Q: The target is an AAA+ ATPase domain-containing protein from Poales, possibly just one domain of it: MAAAPSRCLLVTGPPGVGKTTLVMRVFEALRAYHPHLSIRGFYTREVRESGERVGFEVVTLDGRSGPLASSKVSSCESFTWPTVGKYKVDIASFELLALPELQVKEDTDLFIIDEVGKMELFCSAFFPAVMRVIESNIPVLATIPAPRLGRDIPGVARLRNHPGAVIDTLNTGNRDAMREGIYNQLSSLLQKR

The starting minibinder is: NNDDDDDKDAAEENVDISKYTWKYDPGIDQWMGFYVDPETGDLRGYLLSAEETREYLRLKAAQ

Here is the predicted structure of the unmutated complex.
């Protein structure tokens, strides 16, 4: 009996290497060539003002968006938000946008989760939702940060070591090949002839 | 500045975990730390790695 293909594809790599771009290019290709697929989840993108990165936002795959973190927020409420680096993390906004998109429904063909990283993991409900998705046997394409000094945050380590996961390490030299490979793997998994 | 120290996934350097107040989340087996930065008043957040957790518990037990 042939080994079953992995249903959990994890993309890792150093900051700024293009993990989000890769995931979104795969998503766009799947939408274009397999328009019947129900794809749920979210991605994150940076926000810039005058060339300076001032934060990040979460964007659902159906186009709704809101803040994840910002260096330019000064509301009274933001003093209670955890600060990571120079950014205040808007946990409530992330939770409101991301968690409904991770509900397991029988008509979902693929989940895309960009990223299971340290900012997102301040949301206590997030990692349990990610694990429910992975354990549902619905295919998942997700991004995770590279380990730092050989170490991971516990939630990231659990994903990296999950027996159903295959990890692809993105670098500047393999971006096109990896995008094509991941697309072909997902396209094959999602075939419904 | 795109791909460097201020990216979402950038590592924090030289974190002194003794400055933080730690809260354990048993649902995800993860220690979350908070520390009010005296210069800015900001509530700084940090998530311990598995290795850092072992060190934290070792230091805590030594008191």
């Amino acid at each position: 009996m042939a080994a079953a293909p992995s249903r959990c594809l994890l993309v890792t790599g150093p900051p700024g290497v293009g993990k989000t771009t890769l995931v979104m290019r795969v998503f766009e290709a799947l939408r274009a060539y397999h328009p019947h697929l129900s794809i749920r989840g979210f991605y994150t993108r940076e926000v810039r003002e005058s060339g300076e990165r001032v934060g990040f936002e979460v964007v659902t795959l159906d186009g709704r968006s809101g803040p994840l973190a910002s260096s330019k927020v000064s509301s009274c409420e933001s003093f209670t938000w955890p600060t990571v680096g120079k950014y205040k993390v808007d946990i409530a906004s992330f939770e409101l946008l991301a968690l409904p998109e991770l509900q397991v429904k029988e008509d979902t063909d693929l989940f895309i989760i960009d990223e299971v990283g340290k900012m997102e993991l301040f949301c206590s409900a997030f990692f349990p939702a990610v694990m429910r998705v992975i354990e549902s046997n619905i295919p998942v394409l997700a991004t995770i940060p590279a380990p730092r000094l050989g170490r991971d945050i516990p939630g990231v380590a659990r994903l990296r070591n999950h027996p159903g996961a295959v990890i692809d390490t993105l670098n500047t030299g393999n971006r096109d090949a990896m995008r094509e490979g991941i697309y072909n793997q997902l396209s094959s998994l999602l075939q419904k002839r | 500045n795109n791909d460097d120290d201020d990216d979402k996934d950038a590592a924090e350097e030289n974190v002194d975990i003794s400055k933080y107040t730690w809260k354990y989340d048993p649902g995800i087996d993860q220690w979350m730390g908070f520390y009010v930065d005296p210069e800015t008043g900001d509530l700084r957040g940090y998530l311990l790695s598995a290795e850092e957790t072992r060190e934290y518990l070792r230091l805590k037990a030594a008191q």

All structures and binding outcomes here are computational predictions, and none is measured.

What does changing binder aspartate 7 to arginine do?

A: The modelled interaction gets weaker. This loop residue gives up the target's Pro15 and a salt bridge with Arg53 to reach Thr44, Phe56, Glu115 and Glu120. Binder Lys8 already pairs with those glutamates and now loses target Phe56, so the two positive side chains may compete.

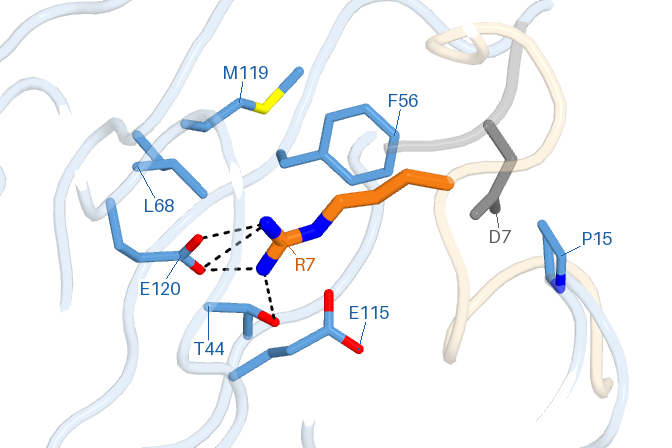
Aspartate 7 to arginine near Phe56, Glu115 and Glu120, with the old side chain gray, the new one orange and target residues blue. Dashes in these pictures mark polar contacts in a single prediction; the text goes by what most predictions agree on, which may be fewer bonds.

Q: What about glutamate 12 to histidine, glutamine 30 to valine and leucine 48 to alanine?

A: They are predicted to destabilize the complex greatly. In the baseline, loop residue Glu12 hydrogen-bonds to the target's Gly85 backbone, strand residue Gln30 rests on target Pro154, and loop residue Leu48 grazes that proline. The variant has no reliable placement, leaving the cause unclear.

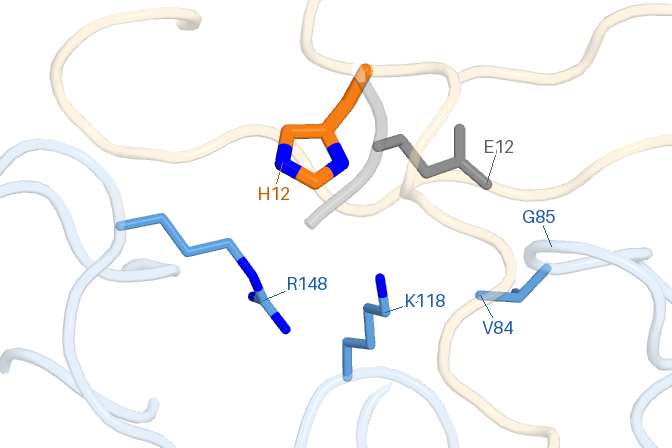
Glutamate 12 to histidine, overlaid on the baseline near target Gly85 and Lys118.

Q: And aspartate 6 to asparagine, isoleucine 28 to threonine and glycine 45 to glutamine?

A: This design is predicted to bind far worse, and its position is uncertain. Asparagine lacks the charge for Asp6's salt bridges to target Arg53 and Lys86, and threonine offers target Phe127 less hydrophobic surface. Gly45, in the binder's third strand, pairs backbones with target Thr83, where a side chain might intrude.

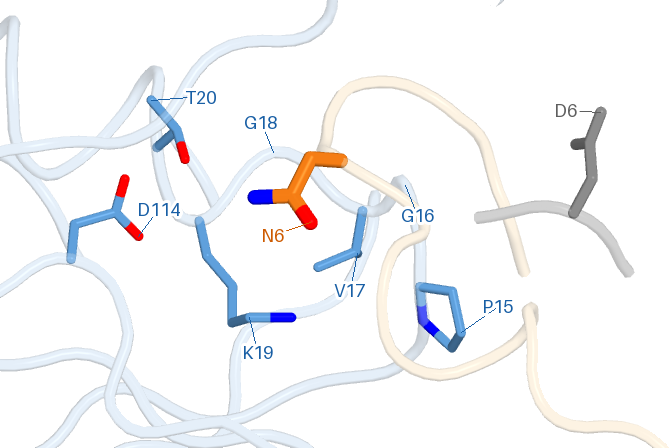
Aspartate 6 to asparagine, overlaid on the baseline near target Pro15 and Lys19.

Q: How do aspartate 3 to asparagine, leucine 43 to alanine and leucine 48 to phenylalanine fare?

A: The calculation strongly disfavors them and settles on no clear arrangement. The binder's Asp3 and Leu48 are peripheral, whereas Leu43, in the third strand, lies against target Thr80 and pairs with Thr83. Shrinking it may loosen that pairing, though the edits cannot be separated.

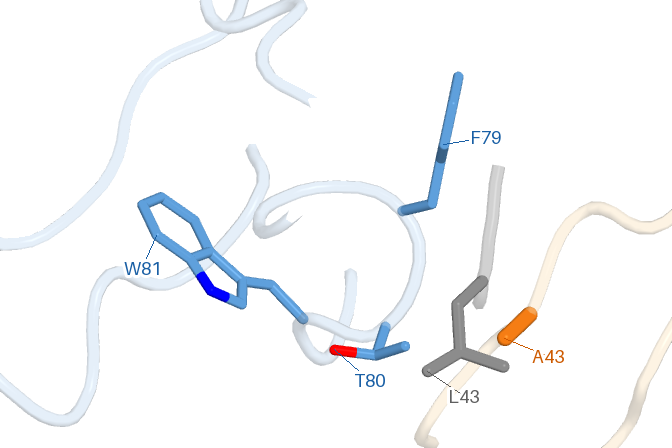
Leucine 43 to alanine beside target Phe79, Thr80 and Trp81.

Q: What happens with aspartate 9 to asparagine?

A: Predicted binding is worse. This loop position trades a salt bridge with target Lys19 for hydrogen bonds to Glu115 and the Lys118 backbone, ending a like-charge encounter with Glu115. However, binder Asp6 and Glu12 lose their links to target Lys86 and Gly85, which may offset the gain.

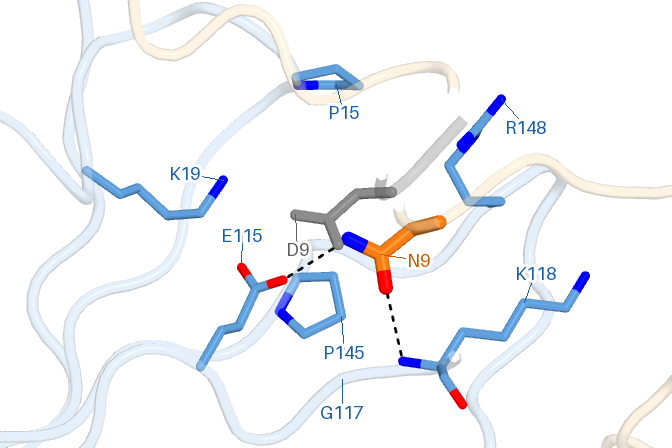
Aspartate 9 to asparagine among target Lys19, Glu115 and Lys118.

Q: And lysine 8 to methionine, aspartate 9 to phenylalanine and leucine 43 to valine?

A: The modelled interaction gets much weaker, with no dependable pose. The loop loses the charges that pair Lys8 with target Glu115 and Glu120, and Asp9 with target Lys19. Hydrophobic replacements probably suit this charged patch poorly, but the shorter residue 43 could also matter.

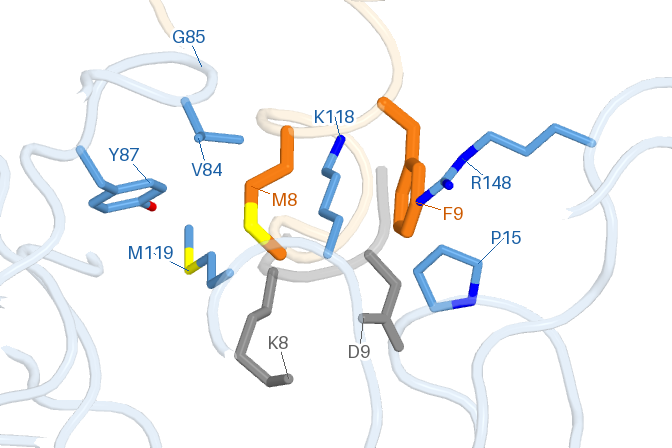
Lysine 8 to methionine and aspartate 9 to phenylalanine, overlaid on the baseline near target Lys118 and Met119.

Q: What of aspartate 6 to phenylalanine, lysine 8 to aspartate and leucine 43 to methionine?

A: The calculation disfavors them. The new contacts are uncertain, but Phe6 cannot keep Asp6's salt bridges, and Asp8 would be expected to repel the target glutamates that lysine attracts. Met43's effect beside target Thr80 is unknown.

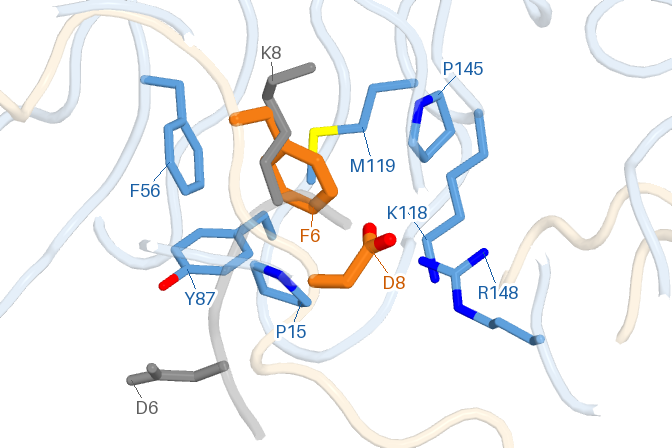
Aspartate 6 to phenylalanine and lysine 8 to aspartate, overlaid on the baseline near target Phe56 and Tyr87.

Q: How about alanine 10 to methionine, aspartate 42 to glutamate and glutamate 52 to lysine?

A: Predicted binding is far worse, and the binder cannot be placed reliably. The baseline's Ala10 backbone bonds to target Lys118, and its strand residue Asp42 pairs with target Lys88. Helix residue Glu52 pairs with target Arg151, so reversing its charge is one plausible cause.

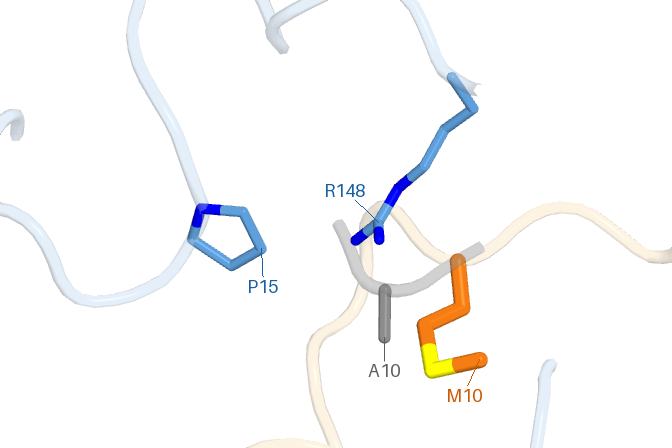
Alanine 10 to methionine near target Pro15 and Arg148.

Q: What does alanine 50 to isoleucine do?

A: It is predicted to stabilize the complex greatly, and becomes the baseline. Alanine in this binder helix only skims target Asp152 and Pro154. Isoleucine nestles against Pro154 and Ala157 and forms a backbone hydrogen bond with Asp152. Filling this hydrophobic spot apparently outweighs lost hydrogen bonds to target Ser124 and Arg158.

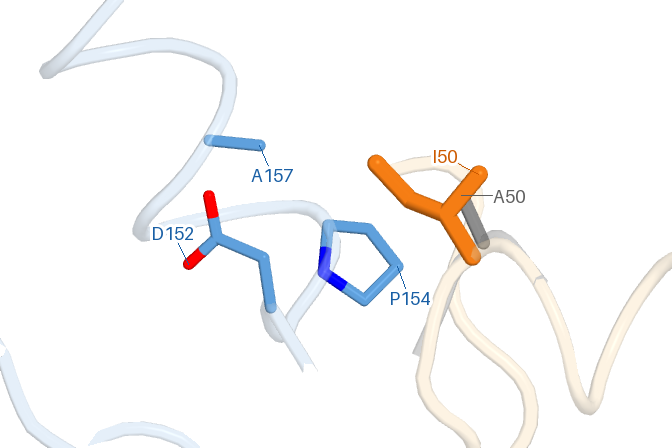
Alanine 50 to isoleucine against target Asp152, Pro154 and Ala157.

Q: And aspartate 4 to glutamate, isoleucine 28 to serine and leucine 47 to isoleucine?

A: The modelled interaction gets stronger, so these edits carry forward. Glu4 brushes target Pro15, while Ser28 keeps target Phe127 but loses Leu121 and Gly155. Strand residue Ile47 retains target Leu121 and Phe122, and binder Gln30 gains a hydrogen bond to Leu121's backbone. These mixed changes do not single out a cause.

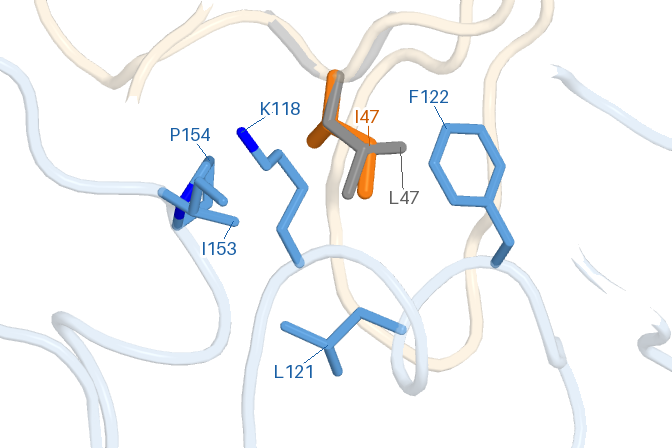
Leucine 47 to isoleucine by target Leu121, Phe122 and Ile153.

Q: What about lysine 8 to glutamate, glycine 41 to alanine and glutamate 52 to histidine?

A: They are predicted to destabilize the complex. The binder shifts, and residue 8 loses its hold on target Phe56, Met119, Glu115 and Glu120, as charge repulsion would suggest. His52 hydrogen-bonds to target Arg151 in place of a salt bridge, while strand position 41 still makes no lasting contact.

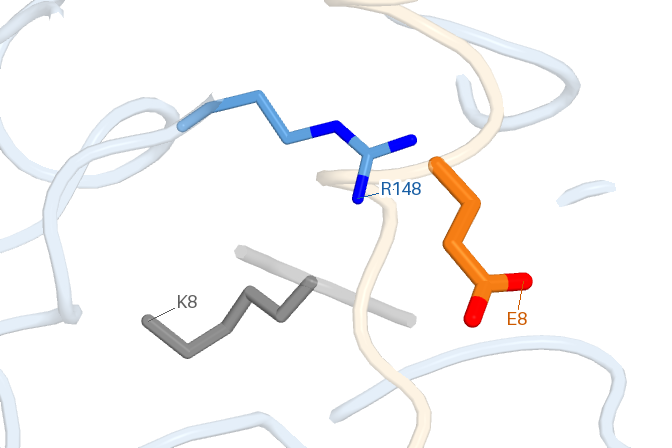
Lysine 8 to glutamate near target Arg148, with the baseline overlaid on the new pose.

Q: How does arginine 44 to tryptophan fare?

A: It is predicted to bind worse. Both side chains lie against target Thr83 from the binder's third strand, but only arginine hydrogen-bonds to the Gly85 backbone. A long, flexible donor seems to suit this spot better than a rigid ring.

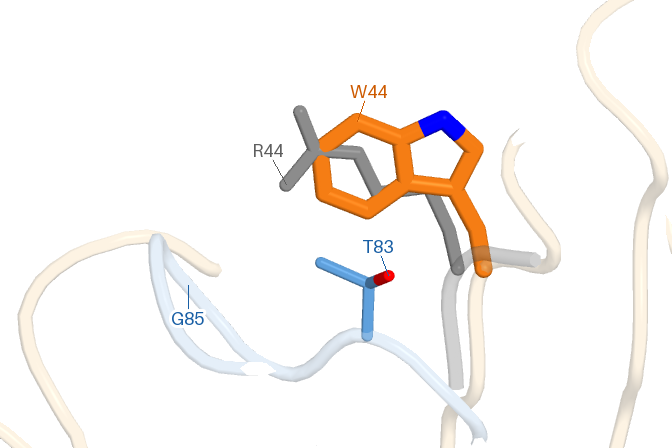
Arginine 44 to tryptophan beside target Thr83 and Gly85.

Q: And aspartate 9 to glutamate, glutamate 12 to histidine and glutamine 30 to valine?

A: The modelled interaction weakens. Glu9 pairs with target Arg148 instead of Lys19, and His12 leaves target Gly85 for Arg151. Val30 still touches target Pro154 but cannot hydrogen-bond to the Leu121 backbone. Losing these backbone anchors may contribute.

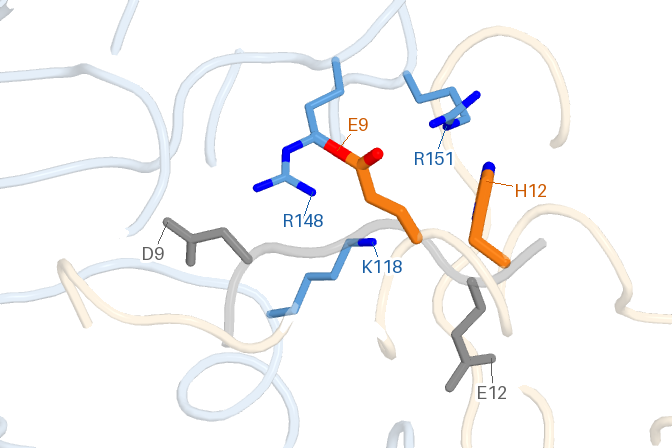
Aspartate 9 to glutamate and glutamate 12 to histidine near target Arg148 and Arg151, with the baseline overlaid on the new pose.

Q: What of aspartate 9 to asparagine, isoleucine 17 to tyrosine and arginine 54 to glutamate?

A: The calculation favors them, making this the baseline. Asn9 again replaces the salt bridge to target Lys19 with hydrogen bonds to Glu115 and the Lys118 backbone. Loop position 17 and helix position 54 have no stable target contacts before or after. Since Asn9 alone is disfavored in the starting design, the gain may depend on the other edits or the changed baseline.

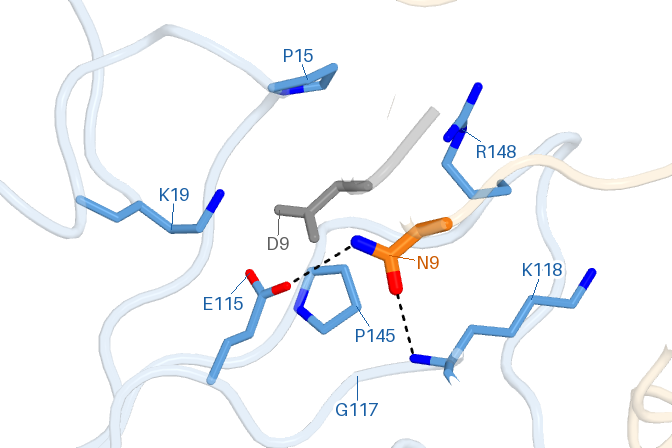
Aspartate 9 to asparagine near target Glu115, Lys118 and Pro145.

Q: What happens with glycine 45 to histidine?

A: The modelled interaction becomes much weaker. Glycine's backbone pairing with target Thr83 disappears, and histidine takes over the contacts binder Phe34 had with target Pro82 and Phe122. There seems to be little room for a bulky side chain here.

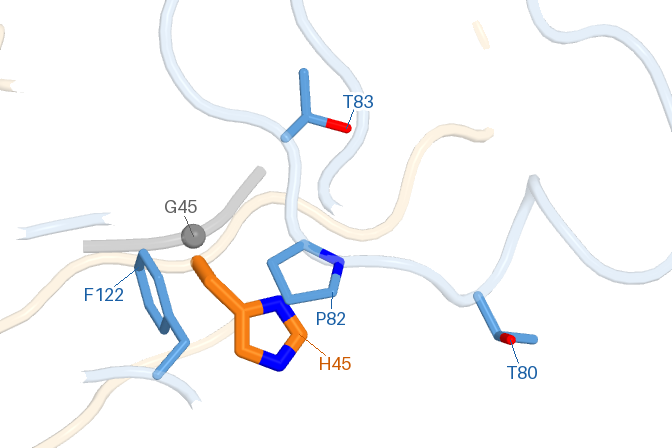
Glycine 45 to histidine among target Pro82, Thr83 and Phe122.

Q: And asparagine 9 to glutamate, aspartate 42 to glutamate and isoleucine 47 to leucine?

A: This design is predicted to bind far worse. Glu9 loses all of asparagine's contacts, and Glu42 touches target Lys88 without a salt bridge. Leu47 meets the same target residues as isoleucine, so the lost polar contacts are the likelier cause.

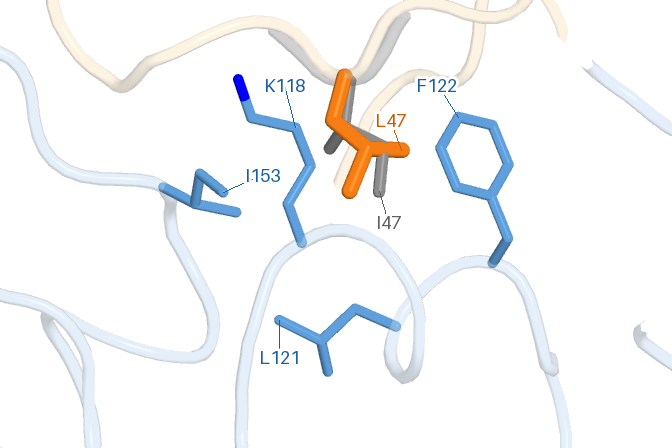
Isoleucine 47 to leucine against target Lys118, Leu121, Phe122 and Ile153.

Q: Which design is best overall?

A: The baseline with Glu4, Asn9, Tyr17, Ser28, Ile47, Ile50 and Glu54, predicted to bind far better than the start: NNDEDDDKNAAEENVDYSKYTWKYDPGSDQWMGFYVDPETGDLRGYILSIEETEEYLRLKAAQ

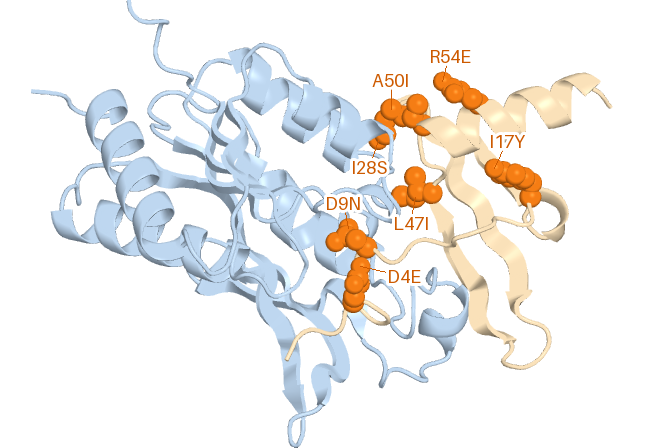
The final complex, with the target pale blue, the binder pale orange and changed side chains as orange spheres.

Q: What does this target want from a binder?

A: The predictions favor a strand paired with target Thr83 through binder Leu43 and Gly45, with Arg44 donating a hydrogen bond to target Gly85. They favor isoleucine at binder position 50 against target Pro154 and Ala157. Positions 44, 45 and 50 offer clear lessons because each has a single-edit comparison. Binder Met32, Phe34 and Ile47 add hydrophobic cover over target Phe122.

Evidence from combined edits suggests matching charges around that core: lysine at binder position 8 for target Glu115 and Glu120, aspartate at 6 for Arg53 and Lys86, aspartate at 42 for Lys88, and glutamate at 52 for Arg151. Asparagine at 9 appears to depend on context.

The calculations argue against bulk at binder position 45, tryptophan at 44, arginine at 7, and combinations that remove or reverse those matched charges.